# Edits to a nanobody designed against rare lipoprotein A

The target was rare lipoprotein A from Enterobacterales.

Target sequence (possibly a single domain): MSAPAAAASGRFVVQVGAVSDQTRAQQYQQRLSQQFSVPGRVIQNGAVWRIQLGPFASKAEASALQQRLQTEAQLQSFIASAQ

Starting nanobody, numbered sequentially along the chain: DVQLQASGGGSVQAGGSLRLSCVASQNVFDYFNDGWYRQVPGSQRERVALIIDDRTDYAGSVEGRFTISRDNAKNSIYLQMNNLKPEDSAVYYCRAFDLGSYWGQGTQVTVSS

All structures and binding outcomes described here were computed, not measured.

## 1. Positions 30 and 31

The first variant changed the binder's aspartate 30 to serine and tyrosine 31 to serine, both in CDR1. Asp30 had touched target Val19 and hydrogen-bonded to Ser20, while Tyr31 lay against target Ala18 and Val48. The modelled interface deteriorated relative to the starting design. The serines kept the Val19 and Ala18 contacts, including a backbone hydrogen bond to Ala18, so losing Ser20 and Val48 was the likely cost.

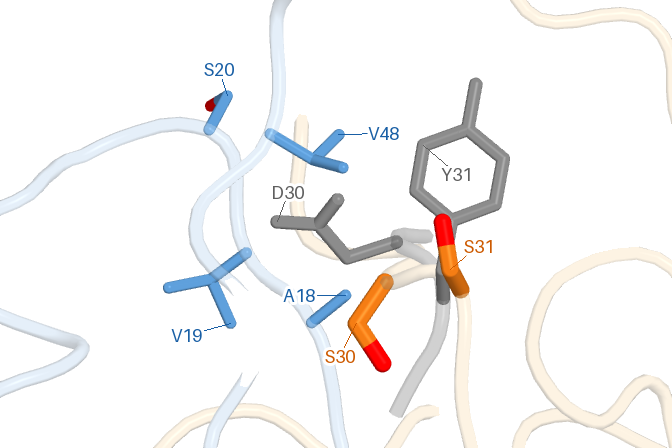
Aspartate 30 to serine and tyrosine 31 to serine, with old side chains gray, new ones orange, and target Ala18, Val19, Ser20 and Val48 blue. Here and below, any dashes link polar atoms that lie close in one sampled model; the text counts only contacts that most of the models share.

## 2. Positions 53 and 98

Aspartate 53 to arginine in CDR2 was paired with aspartate 98 to tyrosine in CDR3. The aspartates had formed salt bridges with target Arg50 and Arg24, respectively. The predicted effect was negative. Both bridges disappeared, as did one from binder Asp54 to target Arg50. Tyr98 still touched target Arg24, but Arg53 brought a positive charge close to target Arg50, probably causing repulsion.

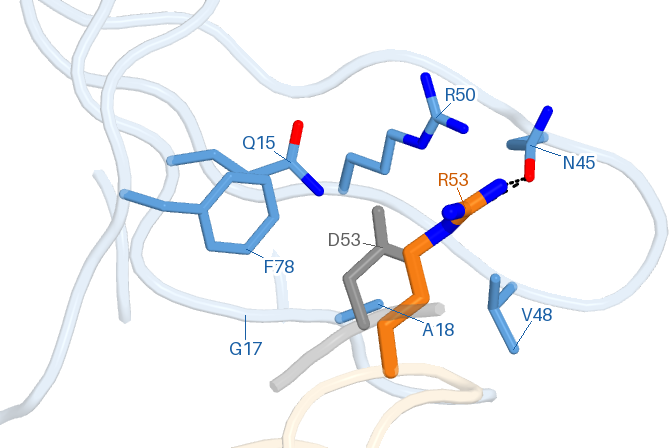
Aspartate 53 to arginine, beside target Gln15, Ala18, Arg50 and Phe78.

## 3. Positions 55 and 97

The binder edits were arginine 55 to leucine and phenylalanine 97 to histidine. Arg55 had rested on target Phe78, and Phe97 on target Tyr28 and Leu75. This variant was predicted to bind much more weakly and could not be placed reliably. Polar histidine may have suited that hydrophobic patch poorly, although either edit could have been responsible.

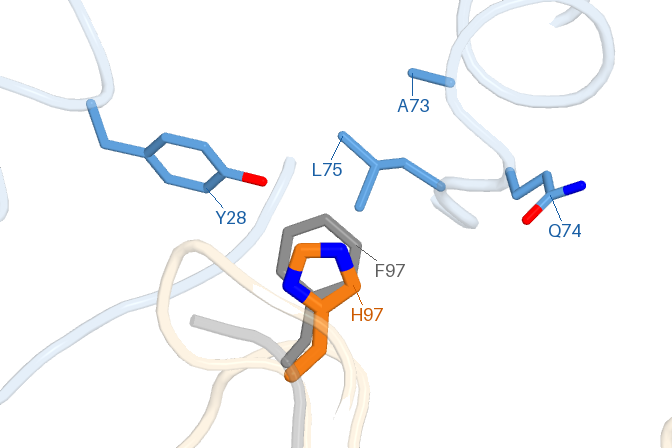
Phenylalanine 97 to histidine, near target Tyr28 and Leu75.

## 4. Positions 31 and 52

Tyrosine 31 to asparagine accompanied isoleucine 52 to threonine in the binder. Tyr31 had contacted target Ala18 and Val48, and Ile52, in CDR2, had contacted target Gln76 and Phe78. The modelled interface deteriorated sharply, leaving no dependable binding geometry. Both replacements were smaller and more polar, which plausibly removed too much packing surface.

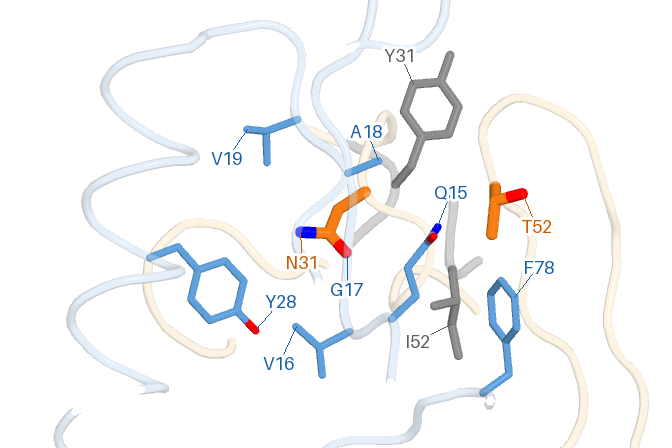
Tyrosine 31 to asparagine and isoleucine 52 to threonine, with target Ala18, Val19, Tyr28 and Phe78.

## 5. Positions 30 and 57

This variant changed aspartate 30 to isoleucine in CDR1 and aspartate 57 to tyrosine in CDR2. Asp30 had hydrogen-bonded to target Ser20, and Asp57 had touched target Gln76. The predicted effect was strongly negative, and the binder's position became uncertain. Isoleucine's side chain cannot form hydrogen bonds, and tyrosine may have been too bulky at position 57.

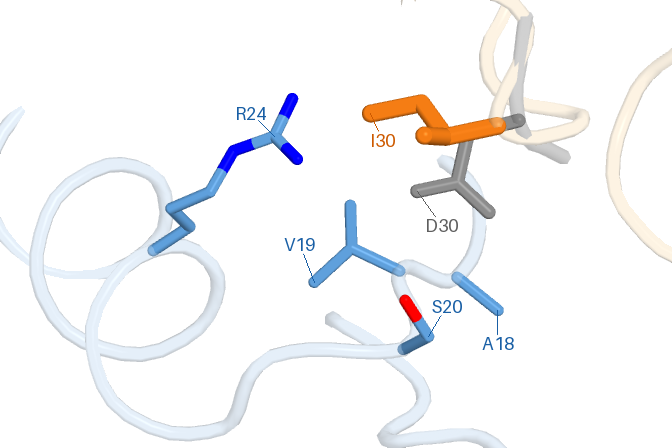
Aspartate 30 to isoleucine, beside target Val19, Ser20 and Arg24.

## 6. Positions 53 and 57

Both edits fell in CDR2: aspartate 53 to tyrosine and aspartate 57 to glutamine. Asp53 had made polar bonds to target Gln15 and Arg50, while Asp57 lay against target Gln76. Weaker binding was predicted. Tyr53 leaned on target Arg50 and hydrogen-bonded to Asn45, and Gln57 met target Phe78. These contacts apparently did not compensate for the salt bridges lost at binder positions 53 and 54.

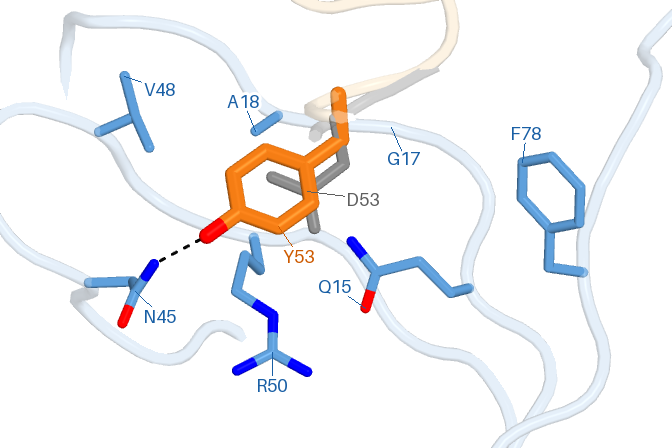
Aspartate 53 to tyrosine, with target Gln15, Asn45, Arg50 and Phe78.

## 7. Position 57

A single edit, aspartate 57 to glutamate, lengthened a binder side chain that had rested against target Gln76. The modelled interface deteriorated. Glu57 only grazed that residue. Because the charge was unchanged, the shorter side chain probably fitted this site better.

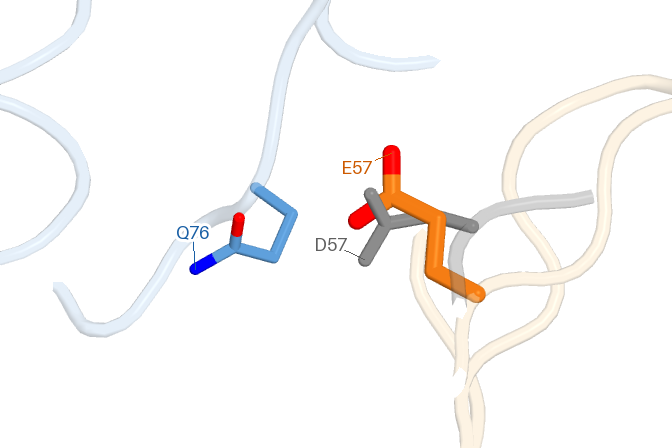
Aspartate 57 to glutamate, next to target Gln76.

## 8. Positions 31 and 52

The binder received tyrosine 31 to serine and isoleucine 52 to asparagine. Tyr31 had touched target Ala18 and Val48, and Ile52 had touched target Gln76 and Phe78. Predicted binding was far weaker, with no trustworthy arrangement of the complex. As in variant 4, small polar residues seemed unable to replace the larger pair.

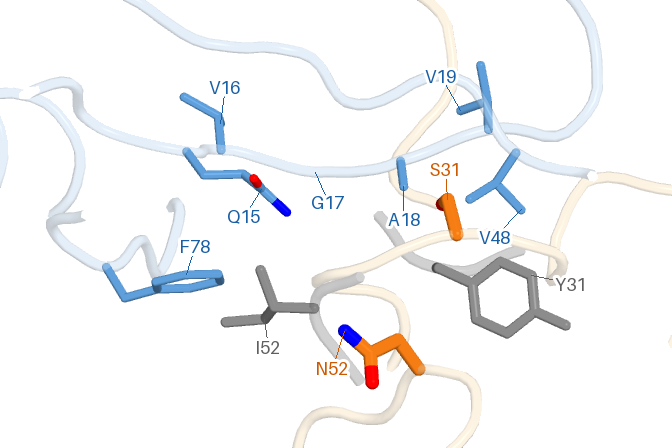
Tyrosine 31 to serine and isoleucine 52 to asparagine, near target Ala18, Val48 and Phe78.

## 9. Positions 31 and 54

Tyrosine 31 to glutamine was combined with aspartate 54 to asparagine. Binder Tyr31 had lain against target Ala18 and Val48, while binder Asp54 formed a salt bridge with target Arg50. The predicted effect was negative. Gln31 kept only the backbone hydrogen bond to target Ala18, and neutral Asn54 found no lasting partner. Lost packing and lost charge attraction may both have contributed.

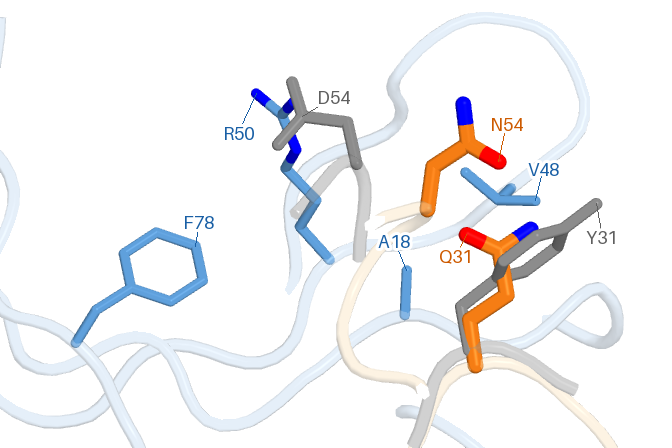
Tyrosine 31 to glutamine and aspartate 54 to asparagine, with target Ala18, Val48 and Arg50.

## 10. Positions 98 and 99

The edits were aspartate 98 to asparagine and leucine 99 to glutamate, where CDR3 faced a target helix. Asp98 had paired with target Arg24, and Leu99 had touched target Tyr28 and bonded through its backbone to Tyr28 and Arg31. The modelled interface improved, and this variant replaced the starting design as the running best.

Asn98 made no persistent contact, whereas Glu99 stayed against target Tyr28 and formed a salt bridge with Arg31. CDR1 also sat differently in this design: Asp30 paired with target Arg24, Tyr31 lay on target Val19 and Tyr28, and Phe32 had left that patch for target Val48. The gain could reflect either edit or this rearrangement.

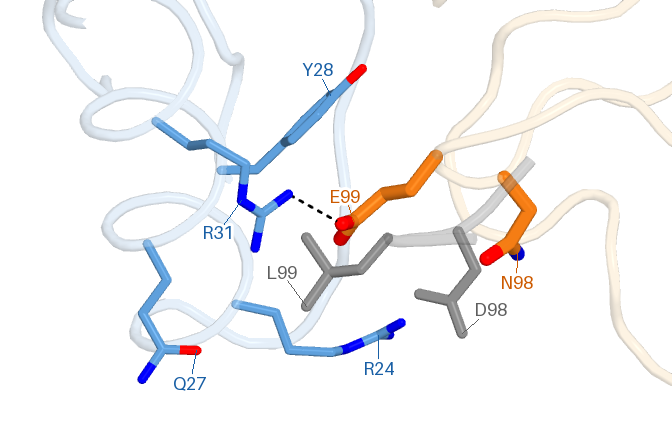
Aspartate 98 to asparagine and leucine 99 to glutamate, beside target Arg24, Tyr28 and Arg31.

## 11. Position 30

Aspartate 30 to tyrosine replaced the binder residue now paired with target Arg24. The variant was predicted to bind much more weakly than the running best, and its placement was unreliable. An uncharged ring cannot sustain a salt bridge, suggesting that the acid had helped anchor CDR1.

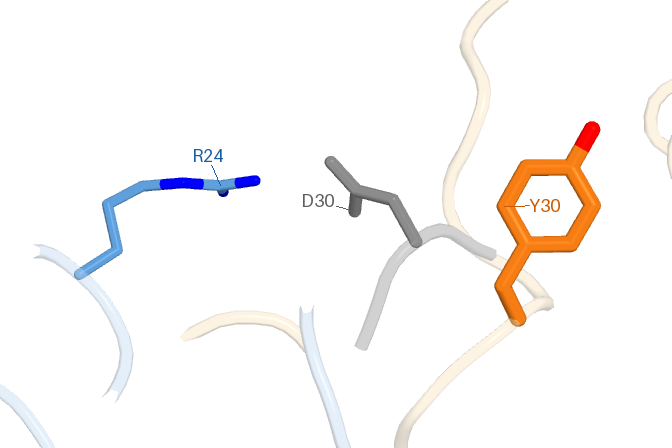
Aspartate 30 to tyrosine near target Arg24, with the variant superimposed on the earlier design's pose.

## 12. Positions 31 and 97

The binder edits were tyrosine 31 to lysine and phenylalanine 97 to valine. Both rings had contacted target Tyr28, with the first also reaching Val19 and the second Leu75. The modelled interface deteriorated. Lys31 retained just the backbone bond to target Ala18, Val97 scarcely reached target Tyr28, and binder Asp30 lost its salt bridge. Removing both rings probably left this hydrophobic surface poorly covered.

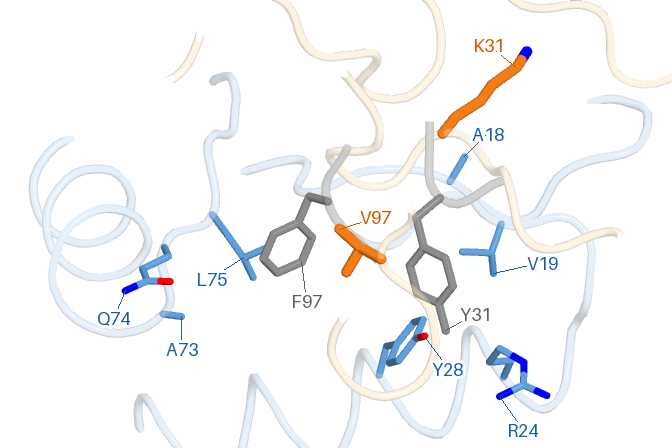
Tyrosine 31 to lysine and phenylalanine 97 to valine, with target Val19, Tyr28 and Leu75.

## 13. Position 32

Phenylalanine 32 to arginine altered a CDR1 residue that had been resting on target Val48. The predicted effect was positive, and the edit was carried forward. Arg32 lay against target Ala18 instead. It formed no salt bridge or hydrogen bond with the target, so the contacts did not explain the gain.

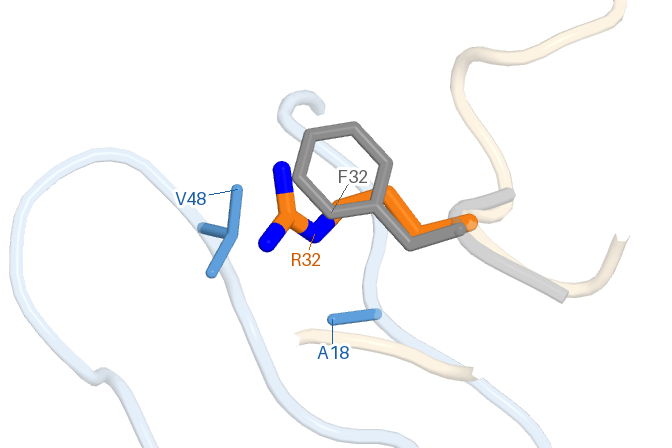
Phenylalanine 32 to arginine, near target Ala18 and Val48.

## 14. Positions 31 and 50

This variant changed the binder's tyrosine 31 to glutamine and leucine 50 to serine. Tyr31 had touched target Val19, Arg24 and Tyr28, and Leu50, in CDR2, had touched target Gln76. It was predicted to bind more weakly. Gln31 lost target Arg24, and Ser50 hardly reached target Gln76. Reduced packing at these sites may have outweighed new contacts made by binder Arg47 and Ile52.

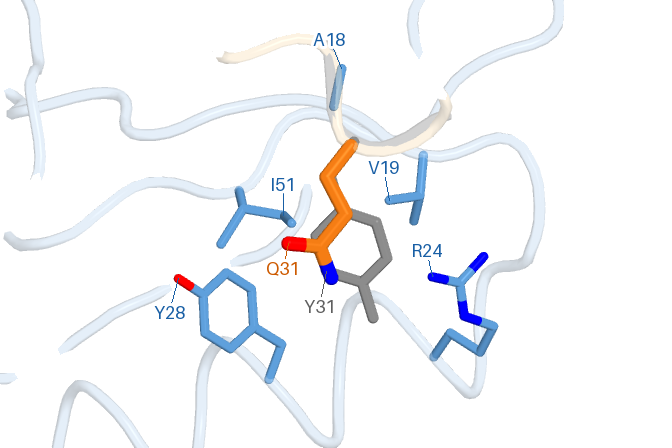
Tyrosine 31 to glutamine, among target Val19, Arg24 and Tyr28.

## 15. Positions 50 and 53

Leucine 50 to asparagine was paired with aspartate 53 to methionine in CDR2. Leu50 had contacted target Gln76, while Asp53 bonded to target Gln15 and Arg50. The modelled interface deteriorated markedly. Asn50 still met target Gln76, and Met53 lay against target Gly17, Ala18, Arg50 and Phe78. As in variants 2 and 6, packing seemed a poor substitute for the aspartate's polar bonds, although the asparagine may also have contributed.

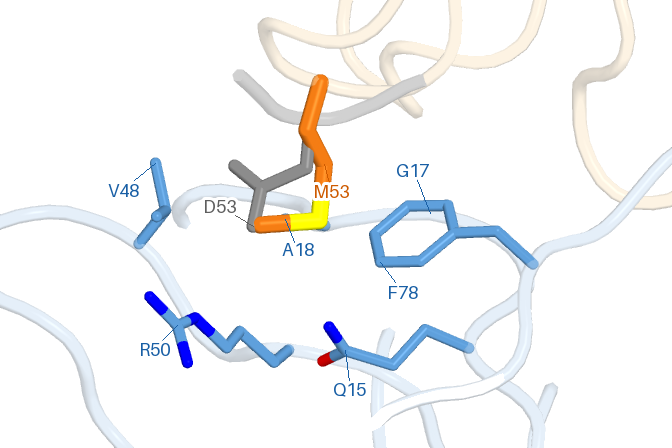
Aspartate 53 to methionine, beside target Gln15, Arg50 and Phe78.

## 16. Position 99

Glutamate 99 to glutamine neutralized the binder residue that had touched target Tyr28 and paired with Arg31. Predicted binding was essentially unchanged, and the running best kept glutamate. Gln99 remained on target Tyr28 and hydrogen-bonded to Arg31, suggesting that a polar partner sufficed here without a charge.

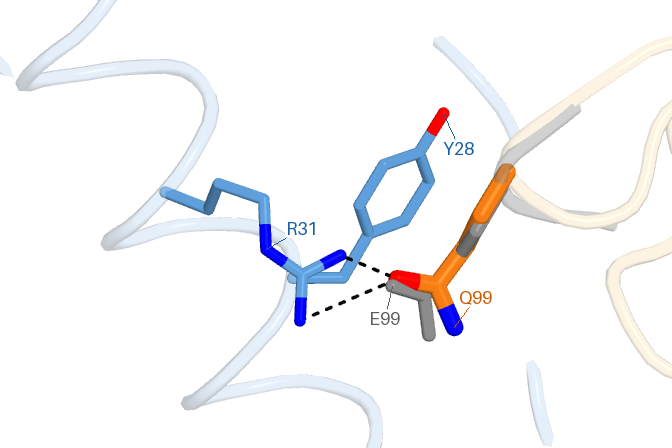
Glutamate 99 to glutamine, with target Tyr28 and Arg31.

## 17. Positions 30 and 31

CDR1 received aspartate 30 to glutamate and tyrosine 31 to phenylalanine. Asp30 had formed a salt bridge with target Arg24, and Tyr31 had lain against target Val19, Arg24 and Tyr28. The variant was predicted to bind more tightly and became the running best.

Glu30 preserved the bridge. Phe31 kept target Val19, Tyr28 and the backbone bond to Ala18, and added Val16, Gly17 and Ile51. Target Arg24 also gained a hydrogen bond with binder Asn98 and a salt bridge with binder Glu99. Losing the hydroxyl may have let the ring settle deeper among nonpolar residues, but neither edit was tested alone.

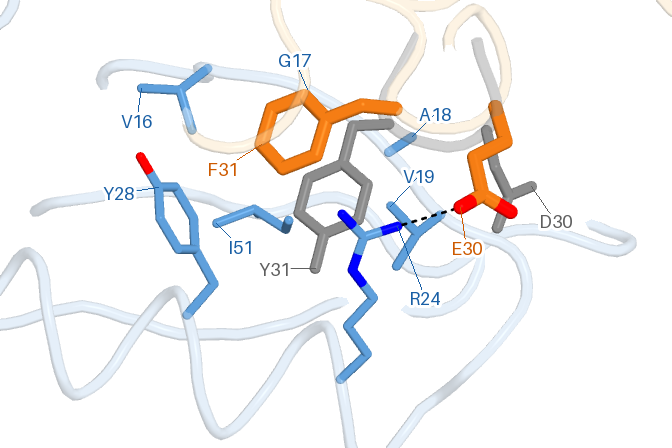
Aspartate 30 to glutamate and tyrosine 31 to phenylalanine, with target Val16, Val19, Arg24, Tyr28 and Ile51.

## 18. Positions 31 and 55

The binder edits were phenylalanine 31 to serine and arginine 55 to serine. Phe31 had occupied the patch around target Val19, Tyr28 and Ile51, and Arg55 had rested on target Phe78. The predicted effect was strongly negative, and no reliable model of the complex emerged. Serine was probably too short to cover either surface.

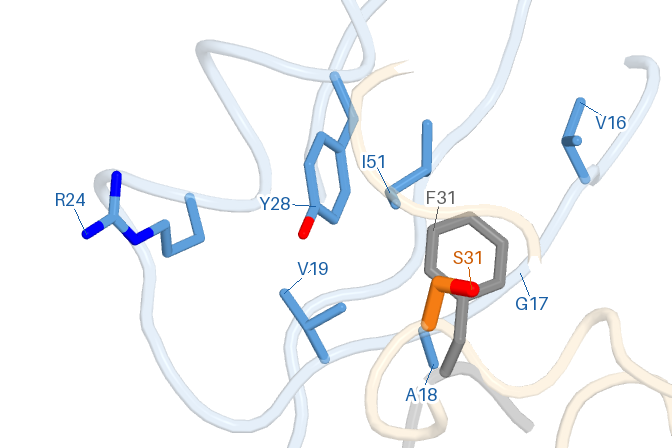
Phenylalanine 31 to serine, among target Val16, Val19, Tyr28 and Ile51.

## The final design and what the predictions favored

Variant 17 was the best overall, with a confidently modelled interface and far tighter predicted binding than the starting design. It carried Asn98 and Glu99 from variant 10, Arg32 from variant 13, and its own Glu30 and Phe31.

Final sequence: DVQLQASGGGSVQAGGSLRLSCVASQNVFEFRNDGWYRQVPGSQRERVALIIDDRTDYAGSVEGRFTISRDNAKNSIYLQMNNLKPEDSAVYYCRAFNEGSYWGQGTQVTVSS

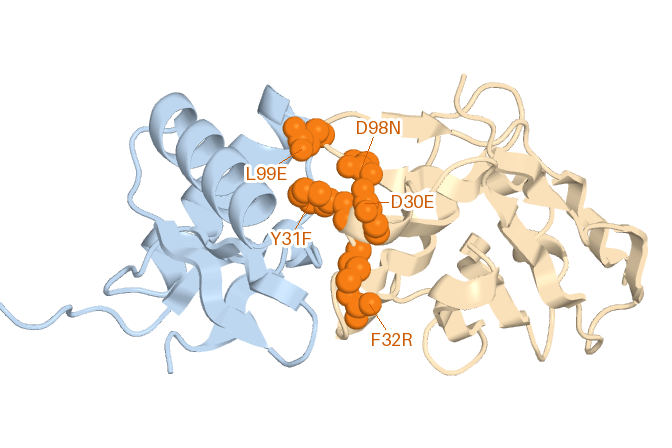
The final complex, with the target pale blue, the binder pale orange and side chains differing from the start as orange spheres.

The predictions favored an aromatic residue at binder position 31, with phenylalanine covering the target's hydrophobic patch at Val16, Val19, Tyr28 and Ile51. Around it, they favored acids facing arginines: binder position 30 toward target Arg24, and binder Asp53 and probably Asp54 toward target Arg50. At binder position 99, glutamate and glutamine served about equally against target Arg31. Arginine was preferred to phenylalanine at binder position 32, for unclear reasons.

Binder Leu50, Ile52, Arg55 and Phe97 supplied packing along target Leu75 to Phe78. Binder Asn33 and Arg95 hydrogen-bonded to the target backbone but were never varied.

The predictions argued against removing the acids at binder positions 30 and 53, placing a positive charge beside target Arg50, lengthening binder Asp57, or exchanging the large packing residues for smaller or more polar ones. Most edits came in pairs, so the evidence for individual preferences was firmest at binder positions 30, 32, 57 and 99.